Biochemist: How does an antibody grip a surface that mixes hydrophobic side chains, charges of both signs and exposed strand backbone? That is the problem posed by this bacterial cupin type-2 domain-containing protein.

The target is: MDITLAGARPTRRAPKEHFTGTVLQDPINMAPAPARLNVSRVSFEPGARTNWHHHPLGQTLYVISGVGRVQTKGGPVQEIRPGDTVWIPPNEVHWHGASPGNSMCHIAMQEALDGVFSTWLDPVSDADYNAPLG

The starting antibody Fv is: VH: QVQLVQSGAEVKKPGASVKVSCKASGYTFTDYYMHWVRQAPGQGLEWIGYIDPWFNAAYYNQKFKNRVTMTRDTSTSTAYMELSRLRSEDTAVYYCARTLQGISVYLFYKIIWGQGTTLTVSS VL: DIQMTQSPSSLSASVGDRVTITCKASQSLSLLIVKGLNWYQQKPGKAPKLLIYAASKLQSGVPSRFSGSGSGTDFTLTISPVQAEDFATYYCQQSLRYPLTFGAGTKLELK

In silico complex, binder last:
């Protein structure tokens, strides 16, 4: 059993190639083989978000704080709040991030398939990001 | 200036192990994946695996799974690859290469290669 | 694993020629808008140099005489016109799935 102390692992700034705005990532757990689970905490400044992307085995988000947004491609933008759980099925193209006026922080949990956690696509346009809430 | 500087050439006998180092400078070491790729004399390139230095987690080409270990030291910004039970066909130049994390159109956009480390395995 | 078949294995050309190198993958490298195919140039004793990423996107600092095209399983690198510094070995590489895999290479030689 290993306990990793808070602050023992460095915060990573998310790459601007895969994210719009300022996004910070904190490592929570990468389960050792043969397990495939990856867990991180992701913090979004207001208006910041992921690119469109998908996960080979799906993704679970658990919102810790703030006001967030999520959208499946072709669906409405939906608001998410602390305590909400979002399940994104395998290979479903989506994005998530903070609302325009508030920051957001969530836990992200996904499994690898053959070493791949995520496949990153285009940035989310301002038009898509600002679409009416569903 | 972003730079990857690898350890010097190695000569080993069959059955031995080798540990190659790759020291990074000019960027935040934990923000990028580090890959290892080899090239036998007169041959093409073969991917060995990657390490995510942020999580200290690696994924290996199954061809090498039981013979390769990738580690890192964040205090020195150095990645390591150890290959055990060496054979003559392991004779190659070994490269480290930095990429973005994940699979994307941008994965290789900011690729940086080390200068290579020559390994010779002979009796 | 995705097998990468590159042809020809060698090619002779003169400065000024148009050269085409092909690469065929055993599985589609197109996933939505992502085309996981890269092209490298390598000179003896040097690390590979990225020329083209995402099948057709030119890396910064690479001359526009290099171009890439293709989708699915079939990809092409074109050099037009060939310059003296272009005599080297060229590799395609897929970056869609692990293990990452390379073509066997095409050696471009001065005629």
């Amino acid at each position: 059993m290993d306990i990793t102390l808070a602050g023992a692992r460095p915060t990573r700034r998310a790459p601007k190639e895969h994210f719009t705005g300022t996004v910070l990532q904190d490592p929570i757990n990468m389960a050792p083989a043969p397990a495939r689970l990856n867990v991180s905490r992701v913090s979004f400044e207001p208006g910041a978000r992921t690119n469109w992307h998908h996960h080979p085995l799906g993704q679970t988000l658990y919102v810790i704080s703030g006001v967030g947004r999520v959208q499946t491609k072709g669906g409405p933008v939906q608001e998410i709040r602390p305590g909400d759980t979002v399940w994104i099925p395998p290979n479903e193209v989506h994005w998530h991030g903070a609302s325009p006026g508030n920051s957001m922080c969530h836990i992200a949990m996904q499994e690898a398939l053959d070493g791949v956690f995520s496949t990153w696509l285009d940035p989310v346009s301002d038009a898509d990001y600002n679409a009416p809430l569903g | 200036q972003v730079q990857l500087v690898q350890s010097g050439a190695e000569v080993k006998k069959p059955g031995a192990s080798v540990k190659v180092s790759c020291k990074a400078s000019g960027y935040t070491f934990t923000d990028y994946y580090m890959h290892w790729v080899r090239q036998a004399p007169g041959q093409g390139l073969e991917w060995i695996g990657y390490i995510d230095p942020w999580f200290n987690a690696a994924y290996y080409n199954q061809k090498f799974k039981n013979r390769v270990t990738m580690t890192r030291d964040t205090s020195t910004s150095t990645a390591y690859m150890e290959l055990s039970r060496l054979r003559s066909e392991d004779t190659a130049v070994y490269y480290c290469a930095r990429t973005l994390q994940g699979i994307s159109v941008y994965l290789f956009y900011k690729i940086i290669w080390g200068q290579g480390t020559t390994l010779t395995v002979s009796s | 694993d995705i097998q990468m078949t590159q042809s020809p294995s060698s090619l002779s050309a003169s400065v000024g020629d148009r050269v085409t190198i092909t690469c065929k993958a055993s599985q589609s490298l197109s996933l939505l808008i992502v085309k996981g195919l890269n092209w490298y140039q390598q000179k003896p004793g040097k690390a590979p140099k990225l020329l083209i990423y995402a099948a057709s996107k030119l890396q910064s600092g690479v001359p526009s005489r290099f171009s890439g095209s293709g989708s699915g399983t079939d990809f092409t690198l074109t050099i037009s016109p060939v310059q003296a510094e272009d005599f080297a070995t060229y590799y395609c590489q897929q970056s869609l799935r692990y293990p990452l895999t390379f073509g066997a290479g095409t050696k471009l030689e001065l005629k």

Structural biologist: The structures and binding changes here are all computational predictions, not observations. Numbering is sequential along each chain. Initially, heavy-chain W54 and F55 in CDR-H2 cover the patch around target P27, while heavy-chain I103 in CDR-H3 pairs its backbone with target S118 and W120. Salt bridges join heavy-chain D52 to target R12 and heavy-chain K110 to target E17.

Biochemist: What do heavy-chain F55W and I111V do?

Structural biologist: Predicted binding is essentially unchanged, so the starting design remains the current lead. The larger ring keeps target P27, N29, M30 and N38 and adds I28, while heavy-chain 111 has no steady contact either way. Heavy-chain Y106 also gains a hydrogen bond to target D122, without evident net benefit.

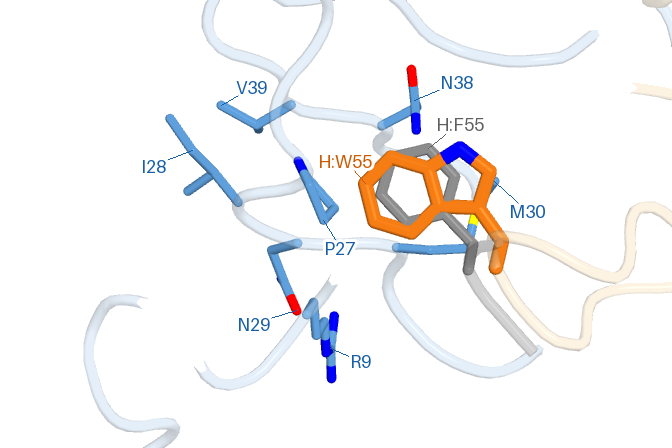
Heavy-chain F55W beside target P27, I28 and M30, with the old side chain gray, the new one orange and target residues blue. Only one of the repeated predictions is pictured each time, with dashes for its possible hydrogen bonds; only those that persist from model to model count as bonds in the text.

Biochemist: And heavy-chain W54H with light-chain V34M?

Structural biologist: Predicted affinity decreases. Histidine still meets target R12 and P27 but loses Q25, D26 and tryptophan's hydrogen bond to the P10 backbone. The smaller ring probably covers this patch less well, although the light-chain edit, at the fringe near target L121, may contribute.

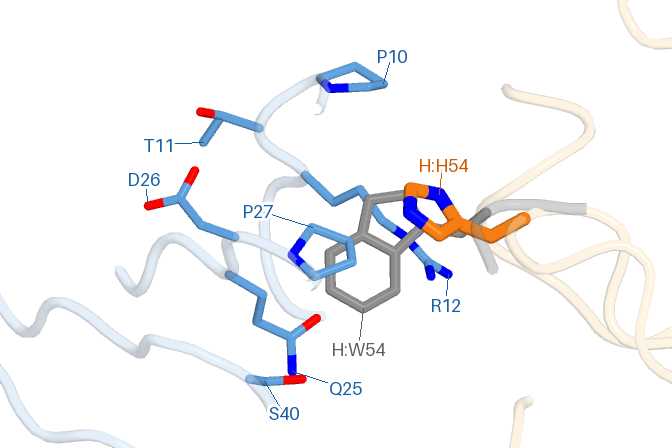
Heavy-chain W54H with target P10, R12 and P27.

Biochemist: How about heavy-chain Y59L and L100Y?

Structural biologist: Predicted affinity falls sharply. In the current lead, heavy-chain Y59 rests against target D114 and G115, and heavy-chain L100 against target E17. This mutant cannot be placed reliably on the target, so no new contacts are available to explain the loss.

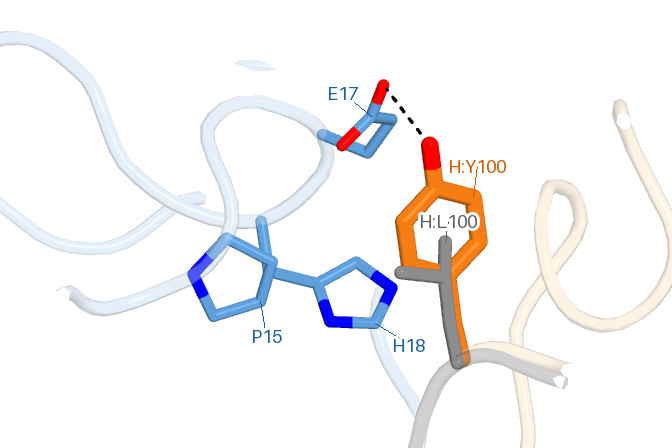
Heavy-chain L100Y with target P15, E17 and H18.

Biochemist: What follows from heavy-chain D52Y and Q101M?

Structural biologist: Predicted binding is greatly reduced. Tyrosine trades the salt bridge to target R12 for a hydrogen bond and contact with M30, while methionine only grazes target P15, where glutamine sits closely. Heavy-chain W54 also loses target Q25, D26 and its hydrogen bond to P10, suggesting that bulk nearby disturbs its seating.

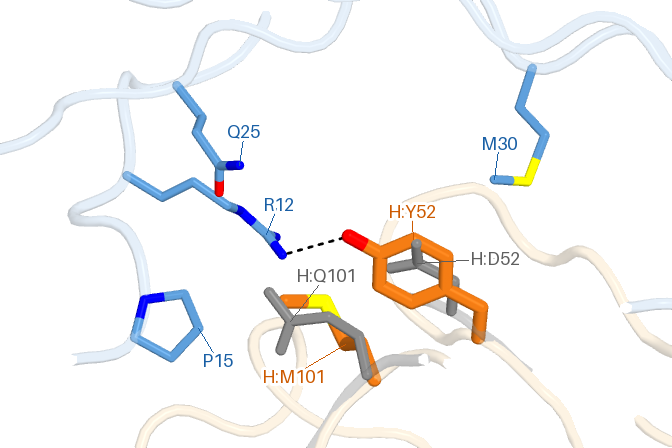
Heavy-chain D52Y and Q101M with target R12, P15 and M30.

Biochemist: Suppose heavy-chain F55W comes with L107A.

Structural biologist: Predicted affinity increases, and this mutant becomes the current lead. Tryptophan again adds target I28, and heavy-chain Y106 again bonds to target D122. Both gains also occur in the neutral first mutant, so they cannot be the whole explanation. Neither leucine nor alanine at heavy-chain 107 has a steady contact here, so any contribution is probably indirect.

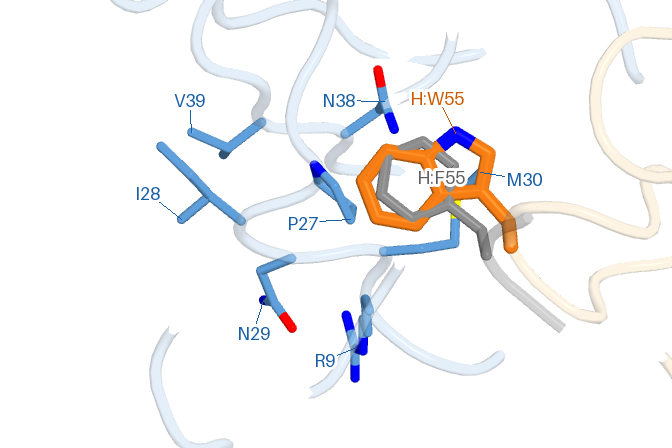
Heavy-chain F55W with target I28, N29 and N38.

Biochemist: From there, what about heavy-chain W55F and L100Q?

Structural biologist: That mutant underperforms badly in silico. Phenylalanine gives up target I28 and N29. Glutamine hydrogen-bonds to target E17 but loses leucine's contact with H18, and heavy-chain I103 loses its backbone bond to target S118. The new polar contact apparently cannot offset these losses.

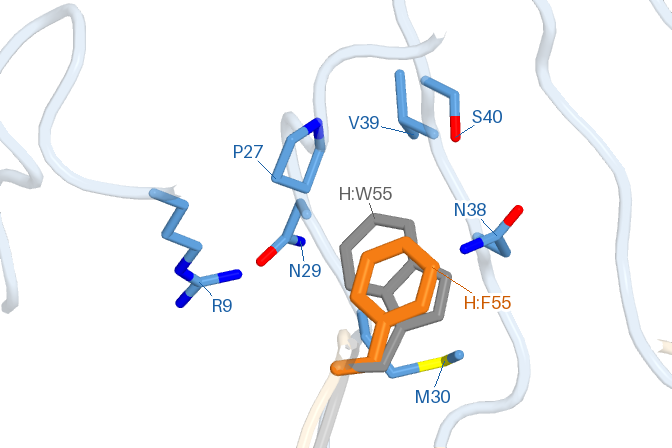
Heavy-chain W55F with target P27, M30 and N38.

Biochemist: And heavy-chain Y59K with I103D?

Structural biologist: Predicted affinity decreases steeply, and no trustworthy bound arrangement emerges. The original isoleucine lies against target V116 and T119, where a carboxylate would plausibly be costly to desolvate. The tyrosine ring against target D114 and G115 disappears too, so the blame cannot be assigned.

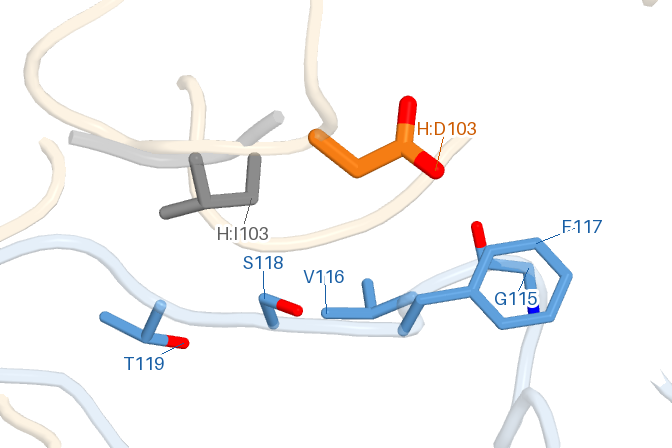
Heavy-chain I103D with target V116, S118 and T119.

Biochemist: How does heavy-chain W55F fare alongside S104T?

Structural biologist: Predicted binding is reduced. Phenylalanine no longer reaches target I28. Threonine preserves serine's hydrogen bond to target H18 but loses contact with W120, perhaps because its branched side chain fits differently. Either edit could be responsible.

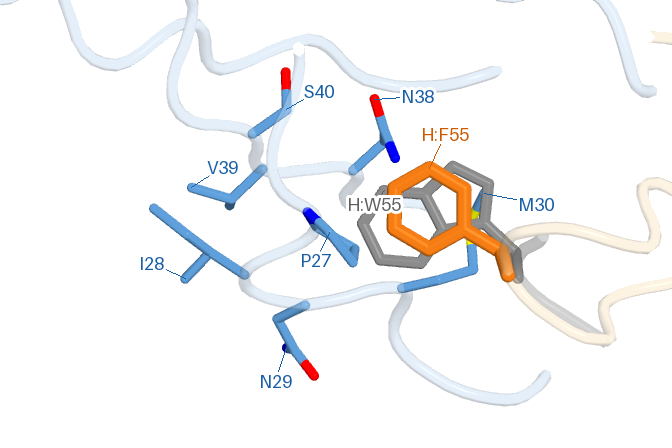
Heavy-chain W55F with target P27, I28 and N29.

Biochemist: What if heavy-chain S104T accompanies Y106T?

Structural biologist: Predicted affinity falls a long way. Both threonines bond to the backbone of target W120, abandoning the old hydrogen bonds to target H18 and D122. Heavy-chain I103 loses its backbone pairing with target S118 and W120, so the loop seems to settle into a less favorable position along the strand.

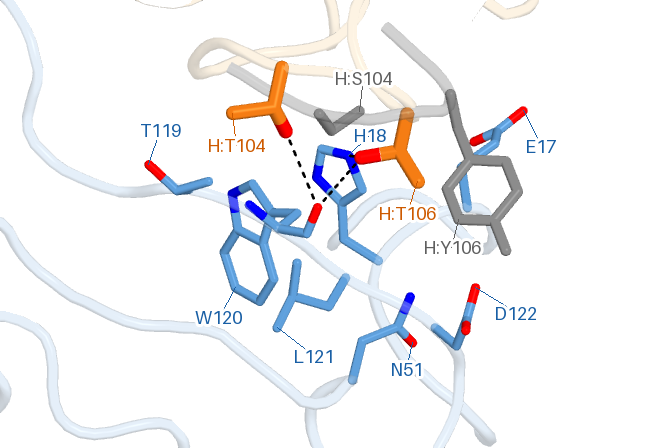
Heavy-chain S104T and Y106T with target H18, W120 and D122.

Biochemist: Take heavy-chain L100Q and G102N with light-chain I33L.

Structural biologist: Predicted binding is about the same, and the current lead stays. Glutamine adds a hydrogen bond to target E17, and asparagine meets target S118 and W120 where glycine hardly reaches. Light-chain 33 shifts from skimming target D122 to leaning on L121. The cost of desolvating the amides may cancel the gains.

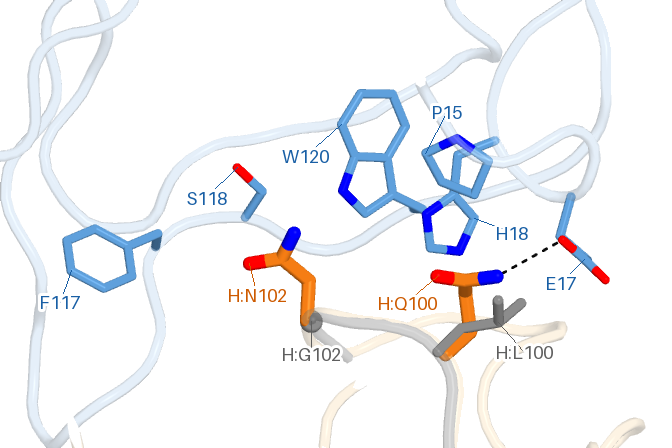
Heavy-chain L100Q and G102N with target E17, S118 and W120.

Biochemist: What about heavy-chain W55F and Y59Q?

Structural biologist: The mutant underperforms in silico. Phenylalanine again loses target I28, and glutamine only brushes target D114 and G115. A flat ring probably suits that surface, since glycine leaves the backbone accessible, but the two edits are not separated.

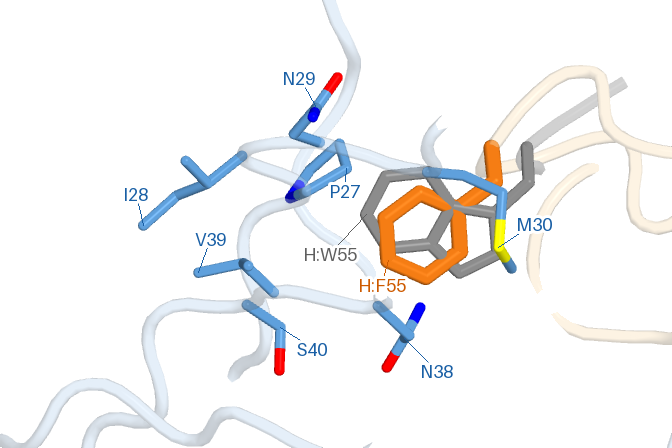
Heavy-chain W55F with target I28, M30 and N38.

Biochemist: And heavy-chain Y59H with Q101L?

Structural biologist: Predicted affinity holds roughly level, and neither edit is kept. Histidine preserves tyrosine's contacts with target D114 and G115 and bonds to the D114 backbone, consistent with a ring fitting there. Leucine meets target R12, whereas glutamine meets P15.

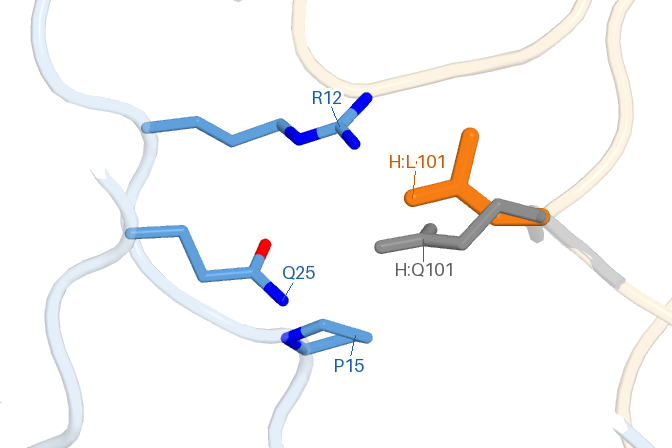
Heavy-chain Q101L with target R12, P15 and Q25.

Biochemist: What happens with heavy-chain L100P and light-chain I33E?

Structural biologist: Predicted binding is improved, making this the current lead. Glutamate forms a salt bridge with target K73, replacing isoleucine's marginal contact with D122. Proline withdraws from target E17 and scarcely meets H18, while heavy-chain Y32 gains a hydrogen bond to target E17. These gains may outweigh the lost salt bridge from heavy-chain D52 to target R12 and the lost hydrogen bond from heavy-chain W54 to target P10.

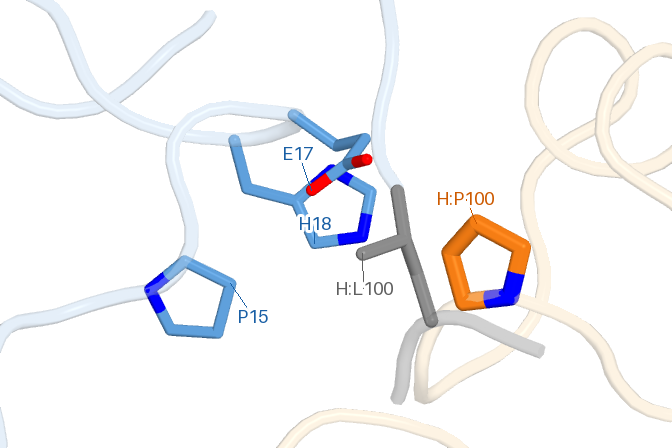
Heavy-chain L100P with target P15, E17 and H18.

Biochemist: On that background, what do heavy-chain W55F and A107P do?

Structural biologist: Predicted affinity decreases markedly. The smaller ring loses target N29, though heavy-chain W54 picks up target Q25 and D26. Neither residue at heavy-chain 107 holds the target steadily, so contacts hardly explain so large a drop. Proline might constrain CDR-H3 unfavorably.

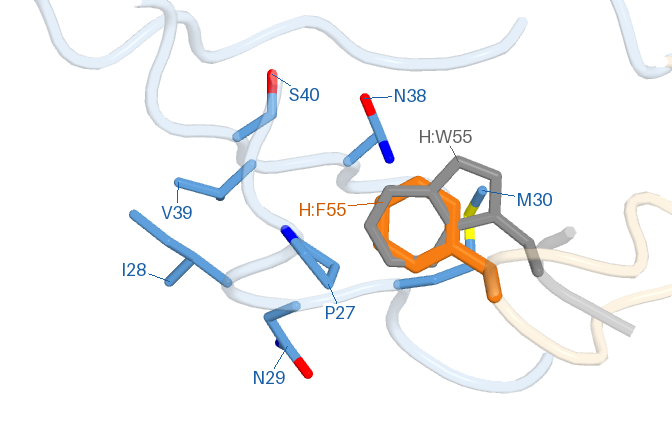
Heavy-chain W55F with target P27, N29 and M30.

Biochemist: How about heavy-chain P100N and Y106S?

Structural biologist: Predicted binding is reduced. Serine loses tyrosine's hydrogen bond and close contact with target D122, presumably for lack of reach. Asparagine contacts target E17, unlike proline, but heavy-chain Y32 loses its hydrogen bond to that glutamate.

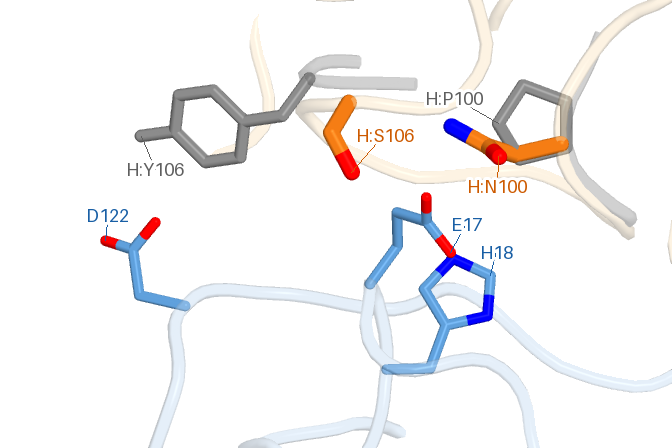
Heavy-chain P100N and Y106S with target E17, H18 and D122.

Biochemist: And heavy-chain Q101T, F108Y and I111V?

Structural biologist: Predicted affinity rises, and all three edits are kept. Threonine gives up glutamine's hydrogen bond to target R12 and only skims H18 and W120. Heavy-chain 108 and 111 lack steady target contacts before and after. The contacts do not explain the gain, though altered loop shape might.

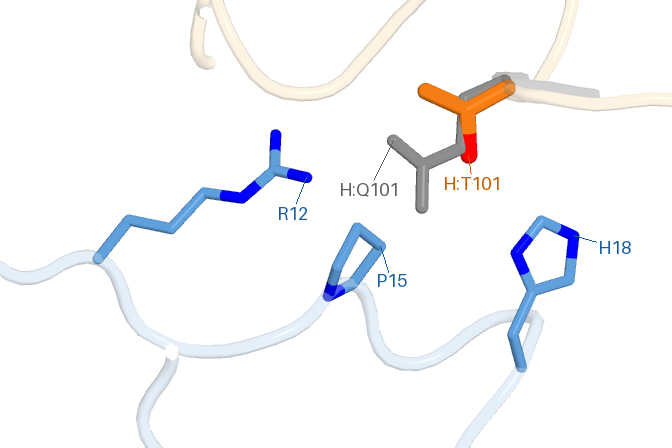
Heavy-chain Q101T with target R12, P15 and H18.

Biochemist: Which design comes out best overall?

Structural biologist: That last mutant, which far outperforms the start in silico and has a confidently modelled interface. It carries heavy-chain F55W, L100P, Q101T, L107A, F108Y and I111V, plus light-chain I33E.

Its sequence is: VH: QVQLVQSGAEVKKPGASVKVSCKASGYTFTDYYMHWVRQAPGQGLEWIGYIDPWWNAAYYNQKFKNRVTMTRDTSTSTAYMELSRLRSEDTAVYYCARTPTGISVYAYYKVIWGQGTTLTVSS VL: DIQMTQSPSSLSASVGDRVTITCKASQSLSLLEVKGLNWYQQKPGKAPKLLIYAASKLQSGVPSRFSGSGSGTDFTLTISPVQAEDFATYYCQQSLRYPLTFGAGTKLELK

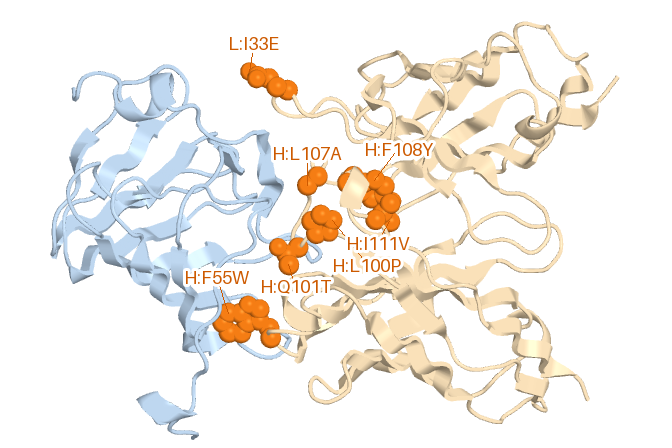
The final complex, with the target pale blue, the binder pale orange and side chains that differ from the start as orange spheres.

Biochemist: So what does this target want from a binder?

Structural biologist: The predictions favor large aromatics at heavy-chain 54 and 55, covering target R12, P27, M30 and N38, and a tyrosine or histidine ring at heavy-chain 59 against target D114 and G115. In CDR-H3, they favor hydrophobic I103 with its backbone paired to the target strand, small S104 bonding to target H18, and Y106 reaching toward target L121 and D122. Complementary charges complete the interface, with heavy-chain K110 facing target E17 and light-chain E33 facing target K73.

They argue against smaller rings at heavy-chain 54 and 55, non-aromatics at 59, tyrosine at 52 or 100, aspartate at 103, threonine at 104, short side chains at 106 and proline at 107. Because every mutant combines edits, these preferences are inferences. Extra hydrogen bonds alone do not reliably improve predicted binding, so preserve the aromatic cover and backbone pairing first.